Engineer: The target is a bacterial TfoX C-terminal domain-containing protein: MELTDLPNIGPKLAENLCRVGVTTPEQLRELGAQESFLRIRAQVDPTACFHQLTALAGAEDGIPKKALSQEKKAALRTFFDSL

The starting nanobody, numbered sequentially, is: EVQLVESGGGLVQAGDSLRLSCTASGRTGVYFAMAWFRQAPGKEREFVSVILRFLGSTDYADSVRGRFSISADSAKNTVYLQMNSLKPEDTAVYYCAVGASARLDLLRRPENLDHWGQGTQVTVSS

A model of the two together, with the target as the first chain:
């Protein structure tokens, strides 16, 4: 199974994940959305925004990012704003 | 919903060691920090230690620095608190907590933690 088979993961986000060593859905789930996001922002794209974080969190859960619960979105917002 | 279960508490003598465990049930992907707090009888809940999962950054209350060590096993959704050189003053209920912030300074305050365990009693006799 390829990264682009996950919801919310297009070719550009998949490329960025690969550049930080995350090449499979299993690796994304093991590392987690927040750590994957930190690596992308530090090593690949310093402009990575909150919407990219929610895309990764949705992909980790196998759901569209718009389907993330308000509790999860709030926790991700707190994480993002604390960076 | 995240649920946290502490274990490893007990009655020990001054100078002894104990290792506390806290296991989170469910997914931990949105809660980046895991912390220990404690509450002695008649006192307010106070910060003990915190770890940022995956980054490994830690902080400690001054009263335990050098004696206590926090660690995480992210594969098991578990955080540990190794407590060495225990003193009667360490007697308290120890609580595990999680928070979404990545800032260690904010995580020292109980209002910035999102979910709490039921606690485990540690009693240190002289």

Analyst: Every structure and binding outcome here is computed, not measured.

Engineer: Is the mutant with L55→E in CDR2 and A102→P in CDR3 a stronger binder than our starting reference?

Analyst: No, it's predicted to be weaker. Binder L55 rests against target L38, while binder A102 touches target F79 and makes a backbone hydrogen bond to target S82. The mutant has no reliable placement, and neither swap can be blamed alone.

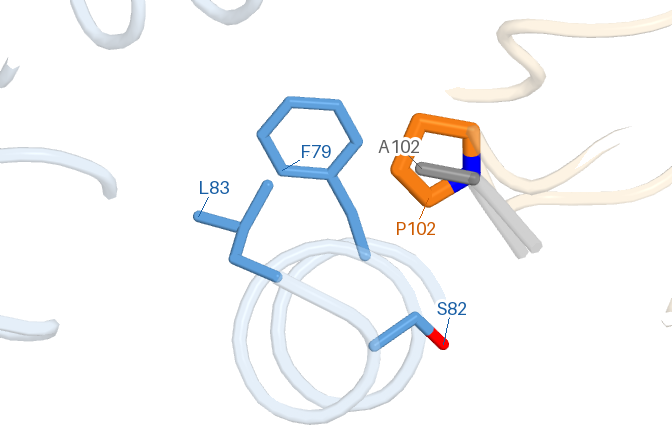
A102→P near target F79, S82 and L83, with the old side chain gray, the new orange and target residues blue. Each close-up shows one of several predicted models, with close polar atoms joined by dashes; the description keeps to bonds found in a majority of the models.

Engineer: Does Y31→Q in CDR1, with L55→V, improve on the reference?

Analyst: No, it's a predicted step backward. Binder Y31 hydrogen-bonds to target E71 and touches target A75. Both replacements are shorter and might not reach their partners, but the mutant's position is uncertain.

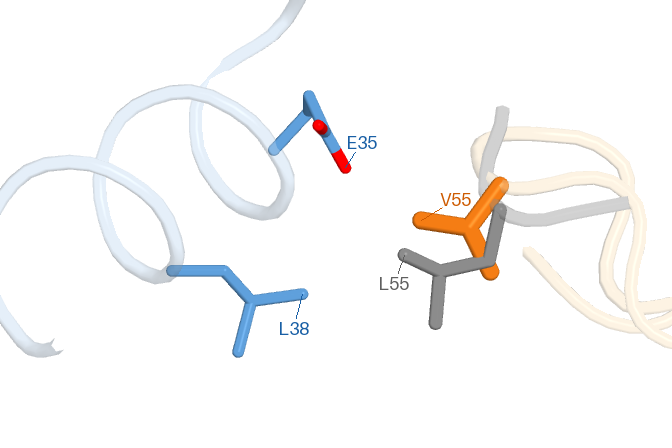
L55→V, overlaid on the reference pose, near target E35 and L38.

Engineer: What is the expected consequence of V30→S in CDR1?

Analyst: Decline. Valine nestles against target K72, A75 and L76, and its backbone bonds to target Q34. Serine offers less nonpolar surface, which may matter in this version of the loop, though its contacts are unresolved.

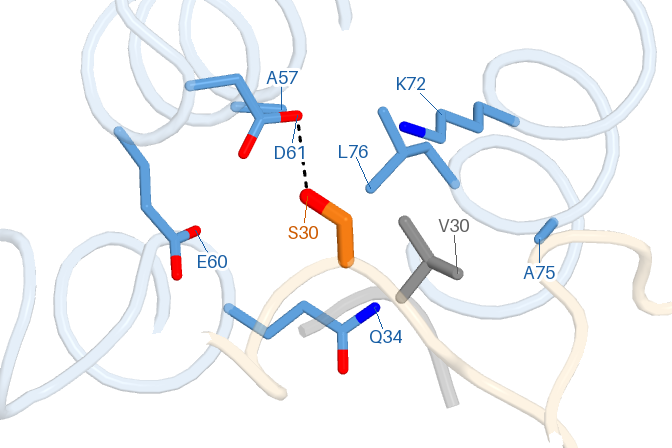
V30→S among target Q34, K72, A75 and L76.

Engineer: Will the mutant with F32→E in CDR1 and R103→Q in CDR3 bind worse?

Analyst: No, about equally in the prediction. Glutamate keeps the ring's contact with target F79 but not target Q34, and glutamine meets target S82 as arginine does. Binder F54 picks up target Q34, while binder A102 loses target F79. The reference stays.

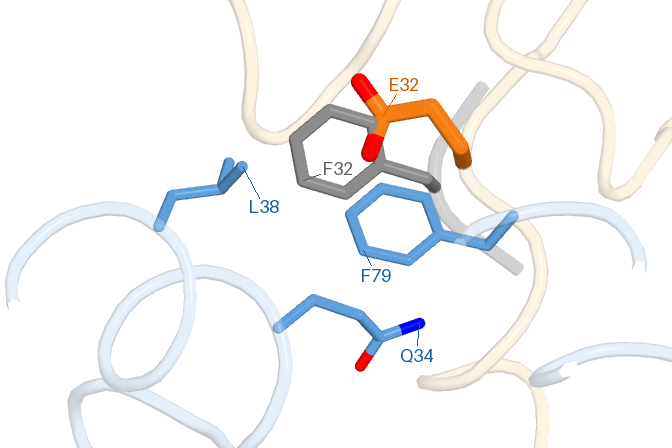
F32→E beside target Q34, L38 and F79.

Engineer: What would you expect F32→D to do to binding?

Analyst: Probably weaken it. A short, charged group seems a poor substitute for a ring lying against target Q34 and F79. With no dependable pose, I can't say why the glutamate mutant fares better; its length or its companion swap could matter.

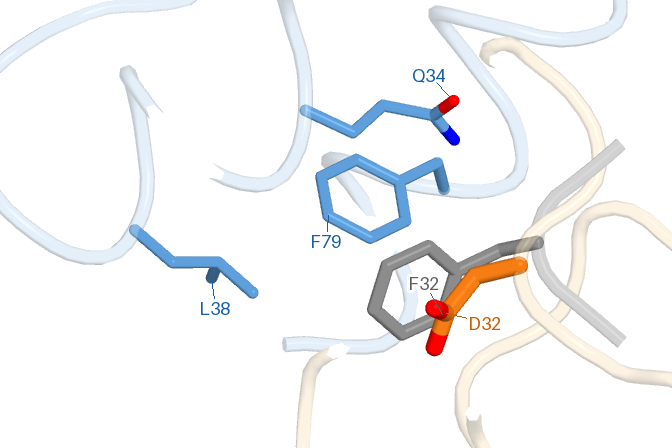
F32→D beside target Q34, L38 and F79.

Engineer: Is the F32→L mutant a stronger binder?

Analyst: No, it's modelled as weaker, with no clear docking position. Leucine is still nonpolar, so the ring's shape or reach toward target Q34 and F79 may count too.

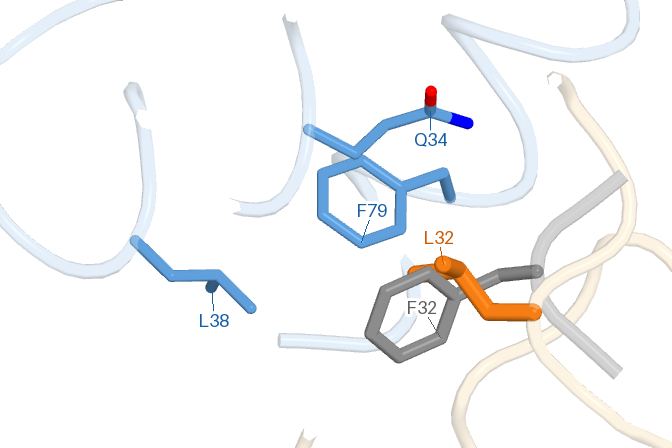
F32→L beside target Q34, L38 and F79.

Engineer: Is Y31→F, with S101→A in CDR3, predicted to improve on the reference?

Analyst: No, it's roughly equal, so the pair isn't kept. Without the hydroxyl, binder residue 31 loses its bond to target E71, leaves target A75 and only grazes target Q34. Binder V30 also loses target L76. Either residue at binder position 101 just brushes target T78 and S82.

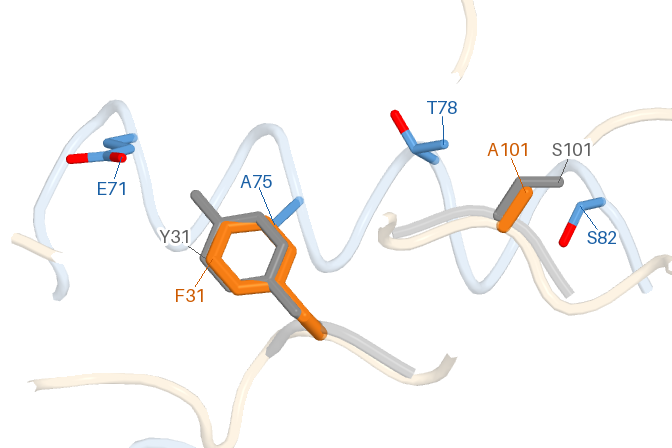
Y31→F and S101→A with target E71, A75, T78 and S82.

Engineer: Give me a one-word prediction for V30→L with A102→P.

Analyst: Decline. Leucine might crowd valine's spot by target K72, A75 and L76, or proline might disturb the backbone that bonds to target S82. There is no trustworthy structure to separate those possibilities.

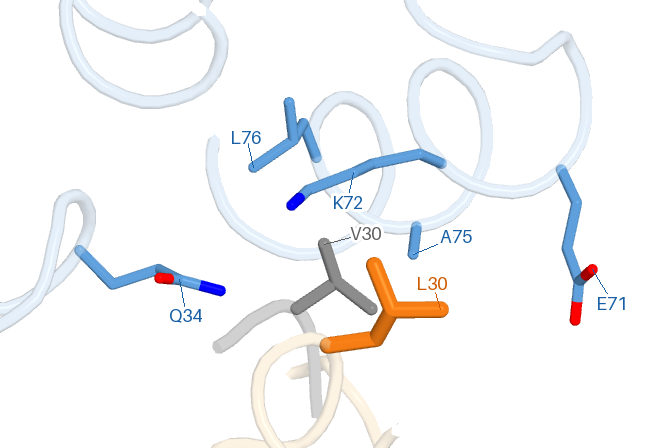
V30→L among target Q34, K72, A75 and L76.

Engineer: Is S101→A alone going to bind worse?

Analyst: No, it's predicted to bind better, and becomes the reference. Alanine skims target T78 and S82 just as serine does, so contacts don't explain the gain. It does suggest that Y31→F cancels this benefit in the earlier pair.

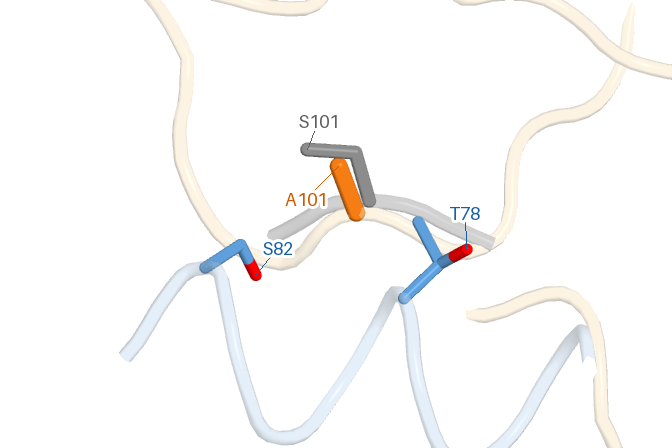
S101→A near target T78 and S82.

Engineer: What should G29→N in CDR1, with F54→I in CDR2, do to binding?

Analyst: I'd expect it to strengthen greatly, and both swaps enter the reference. Asparagine keeps glycine's backbone bond to target Q34 and adds hydrogen bonds to target D61 and K72. An amide both donates and accepts, which suits that acidic and basic pair. Isoleucine keeps phenylalanine's contact with target E35 but drops target L31. The new bonds are a plausible cause, though neither swap is tested alone.

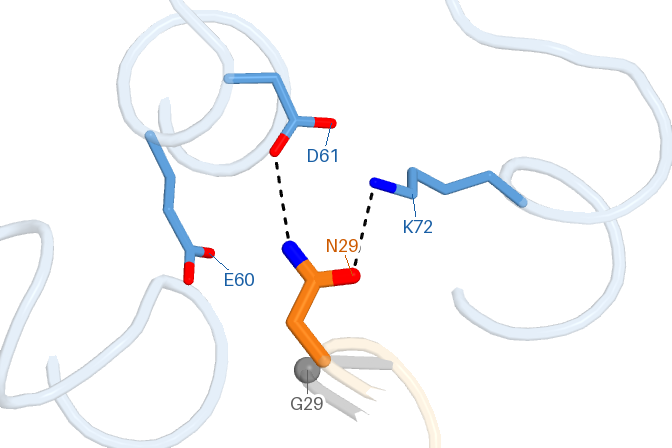
G29→N with target E60, D61 and K72.

Engineer: Is the V30→A mutant a stronger binder?

Analyst: Yes, stronger by prediction, and it's carried forward. Alanine retains the backbone bond to target Q34 and contact with target K72, giving up target A75 and L76. With binder N29 now anchoring the loop, valine's packing may be dispensable and a smaller residue easier to seat.

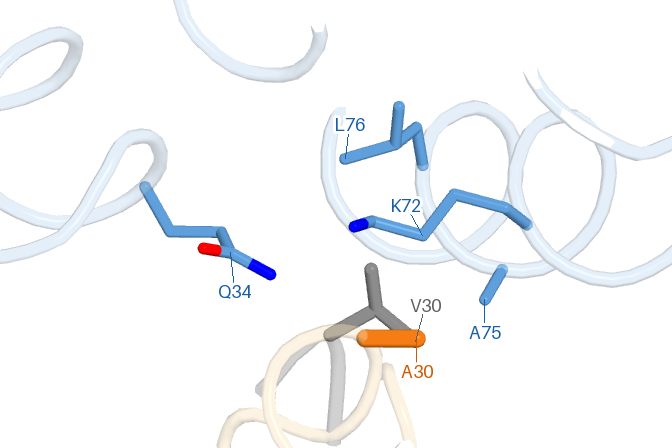
V30→A among target Q34, K72, A75 and L76.

Engineer: Is Y31→D an improvement on that reference?

Analyst: No, a large predicted step backward. Tyrosine's bond to target E71 disappears, and aspartate finds no lasting partner, perhaps because the two acids repel. Its neighbours change too: binder N29 trades its bonds to target D61 and K72 for a bond to target Q34 and contact with target L76, while binder A30 loses its backbone bond to target Q34.

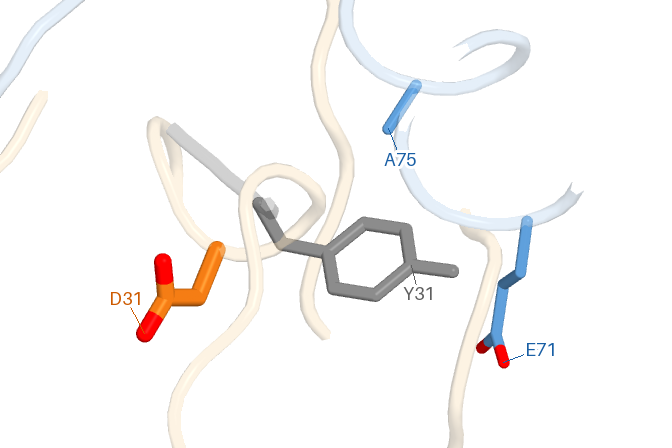
Y31→D near target E71 and A75.

Engineer: How would you sum up the modelled effect of F32→V with I54→Y?

Analyst: Decline, and a steep one. Valine still meets target Q34 and F79 but misses target L38, which phenylalanine reaches in this reference. Tyrosine lies against target E35 as isoleucine does. Lost nonpolar packing could be responsible, but so could tyrosine's bulk.

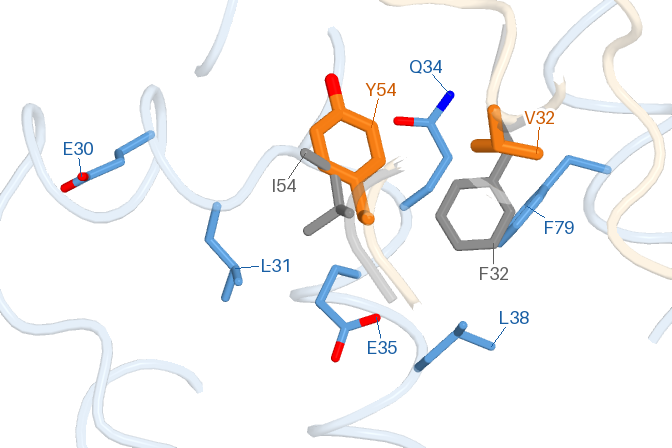
F32→V and I54→Y with target Q34, E35, L38 and F79.

Engineer: Is A100→V in CDR3 going to bind worse?

Analyst: Yes, far worse in the prediction. Alanine sits against target A75 and T78 on a helix, and the mutant finds no convincing fit. I infer that there is too little room for a branched side chain.

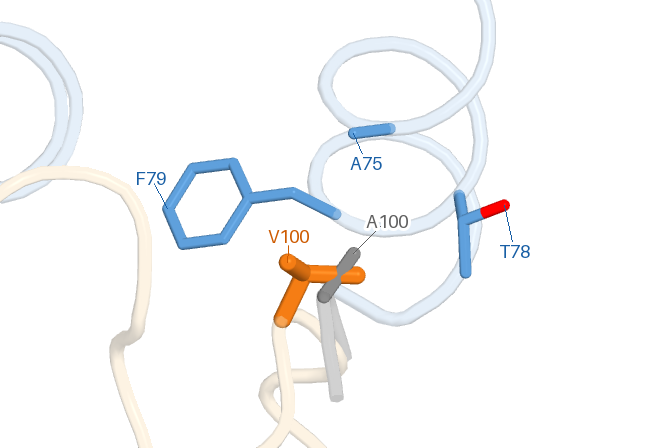
A100→V near target A75, T78 and F79.

Engineer: What do you expect from R27→S in CDR1 with L55→R?

Analyst: Probably stronger binding, making this the new reference. By now binder R27 only brushes target S69, and serine has no stable contact. Binder L55 only grazes target E35, whereas arginine forms a salt bridge with it and lies along both it and target L38. A long chain with a positive tip suits that mixed patch, although the swaps' contributions aren't separated.

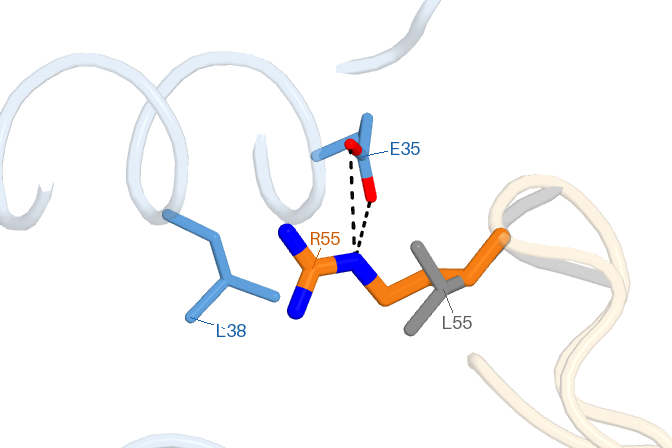
L55→R with target E35 and L38.

Engineer: Is the A30→N mutant a stronger binder?

Analyst: No, it's predicted to bind about as well, so alanine stays. Asparagine adds a hydrogen bond to target K72 but loses the backbone bond to target Q34. Binder E1 gains a backbone bond to target E71, while binder Y31 leaves target A75. The changes may offset each other.

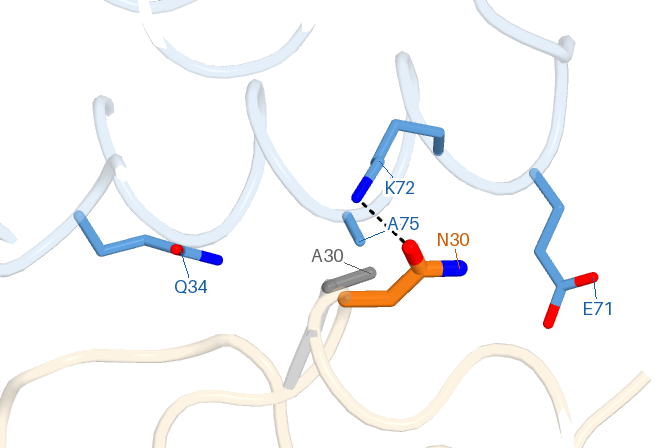
A30→N among target Q34, E71, K72 and A75.

Engineer: Is A30→G predicted to improve on the reference?

Analyst: No, it's roughly equal and isn't adopted. Glycine loses contact with target K72 but preserves the backbone bond to target Q34, suggesting that alanine's methyl group contributes little.

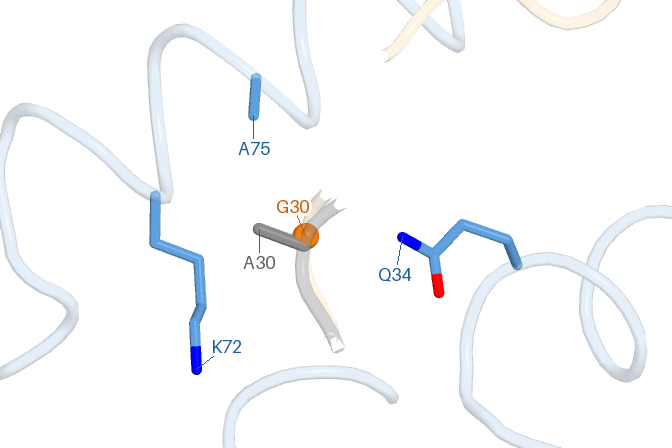
A30→G near target Q34, K72 and A75.

Engineer: What is the computed effect of L106→F in CDR3?

Analyst: None. Both side chains rest on target S82, and the larger ring finds no additional partner. Leucine stays.

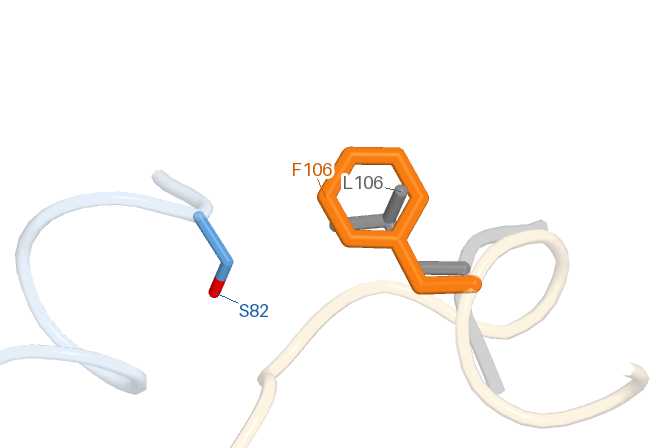
L106→F beside target S82.

Engineer: Which design is best overall?

Analyst: The one carrying R27→S, G29→N, V30→A, F54→I, L55→R and S101→A. It has a confidently modelled interface and is predicted to bind far better than the start: EVQLVESGGGLVQAGDSLRLSCTASGSTNAYFAMAWFRQAPGKEREFVSVILRIRGSTDYADSVRGRFSISADSAKNTVYLQMNSLKPEDTAVYYCAVGAAARLDLLRRPENLDHWGQGTQVTVSS

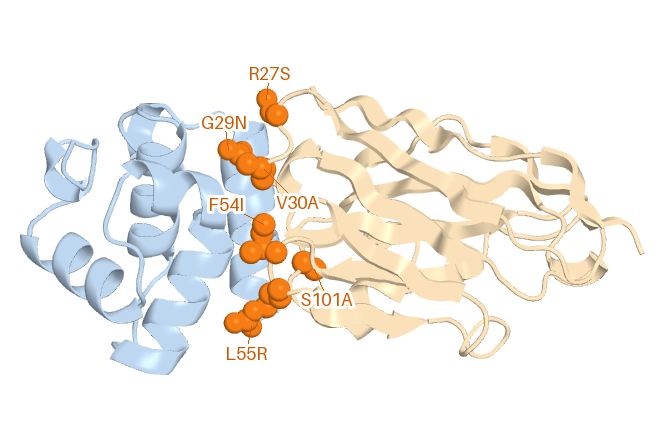
The final complex, with the target pale blue, the binder pale orange and side chains that differ from the start as orange spheres.

Engineer: What does this target want from a binder?

Analyst: In CDR1, the predictions favor an amide at binder position 29, bonding to target E60, D61 and K72. Beside it, alanine, glycine or asparagine serves at 30. Binder Y31 supplies a hydroxyl for target E71, and binder F32 a ring spanning target Q34, L38 and F79.

In CDR2, they favor binder I54 against target E35, and a long, positive side chain at 55 for target E35 and L38, though each arrives with another swap. In CDR3, they favor alanines at 100 to 102 along target A75, T78, F79 and S82. Binder R103 and L106 also touch target S82, and binder H115 bonds to target E71.

They disfavor aspartate at binder position 31, aspartate or leucine at 32, and valine at 100. Serine at 30 loses in the starting loop, while valine at 32 and proline at 102 are suspect only from paired swaps.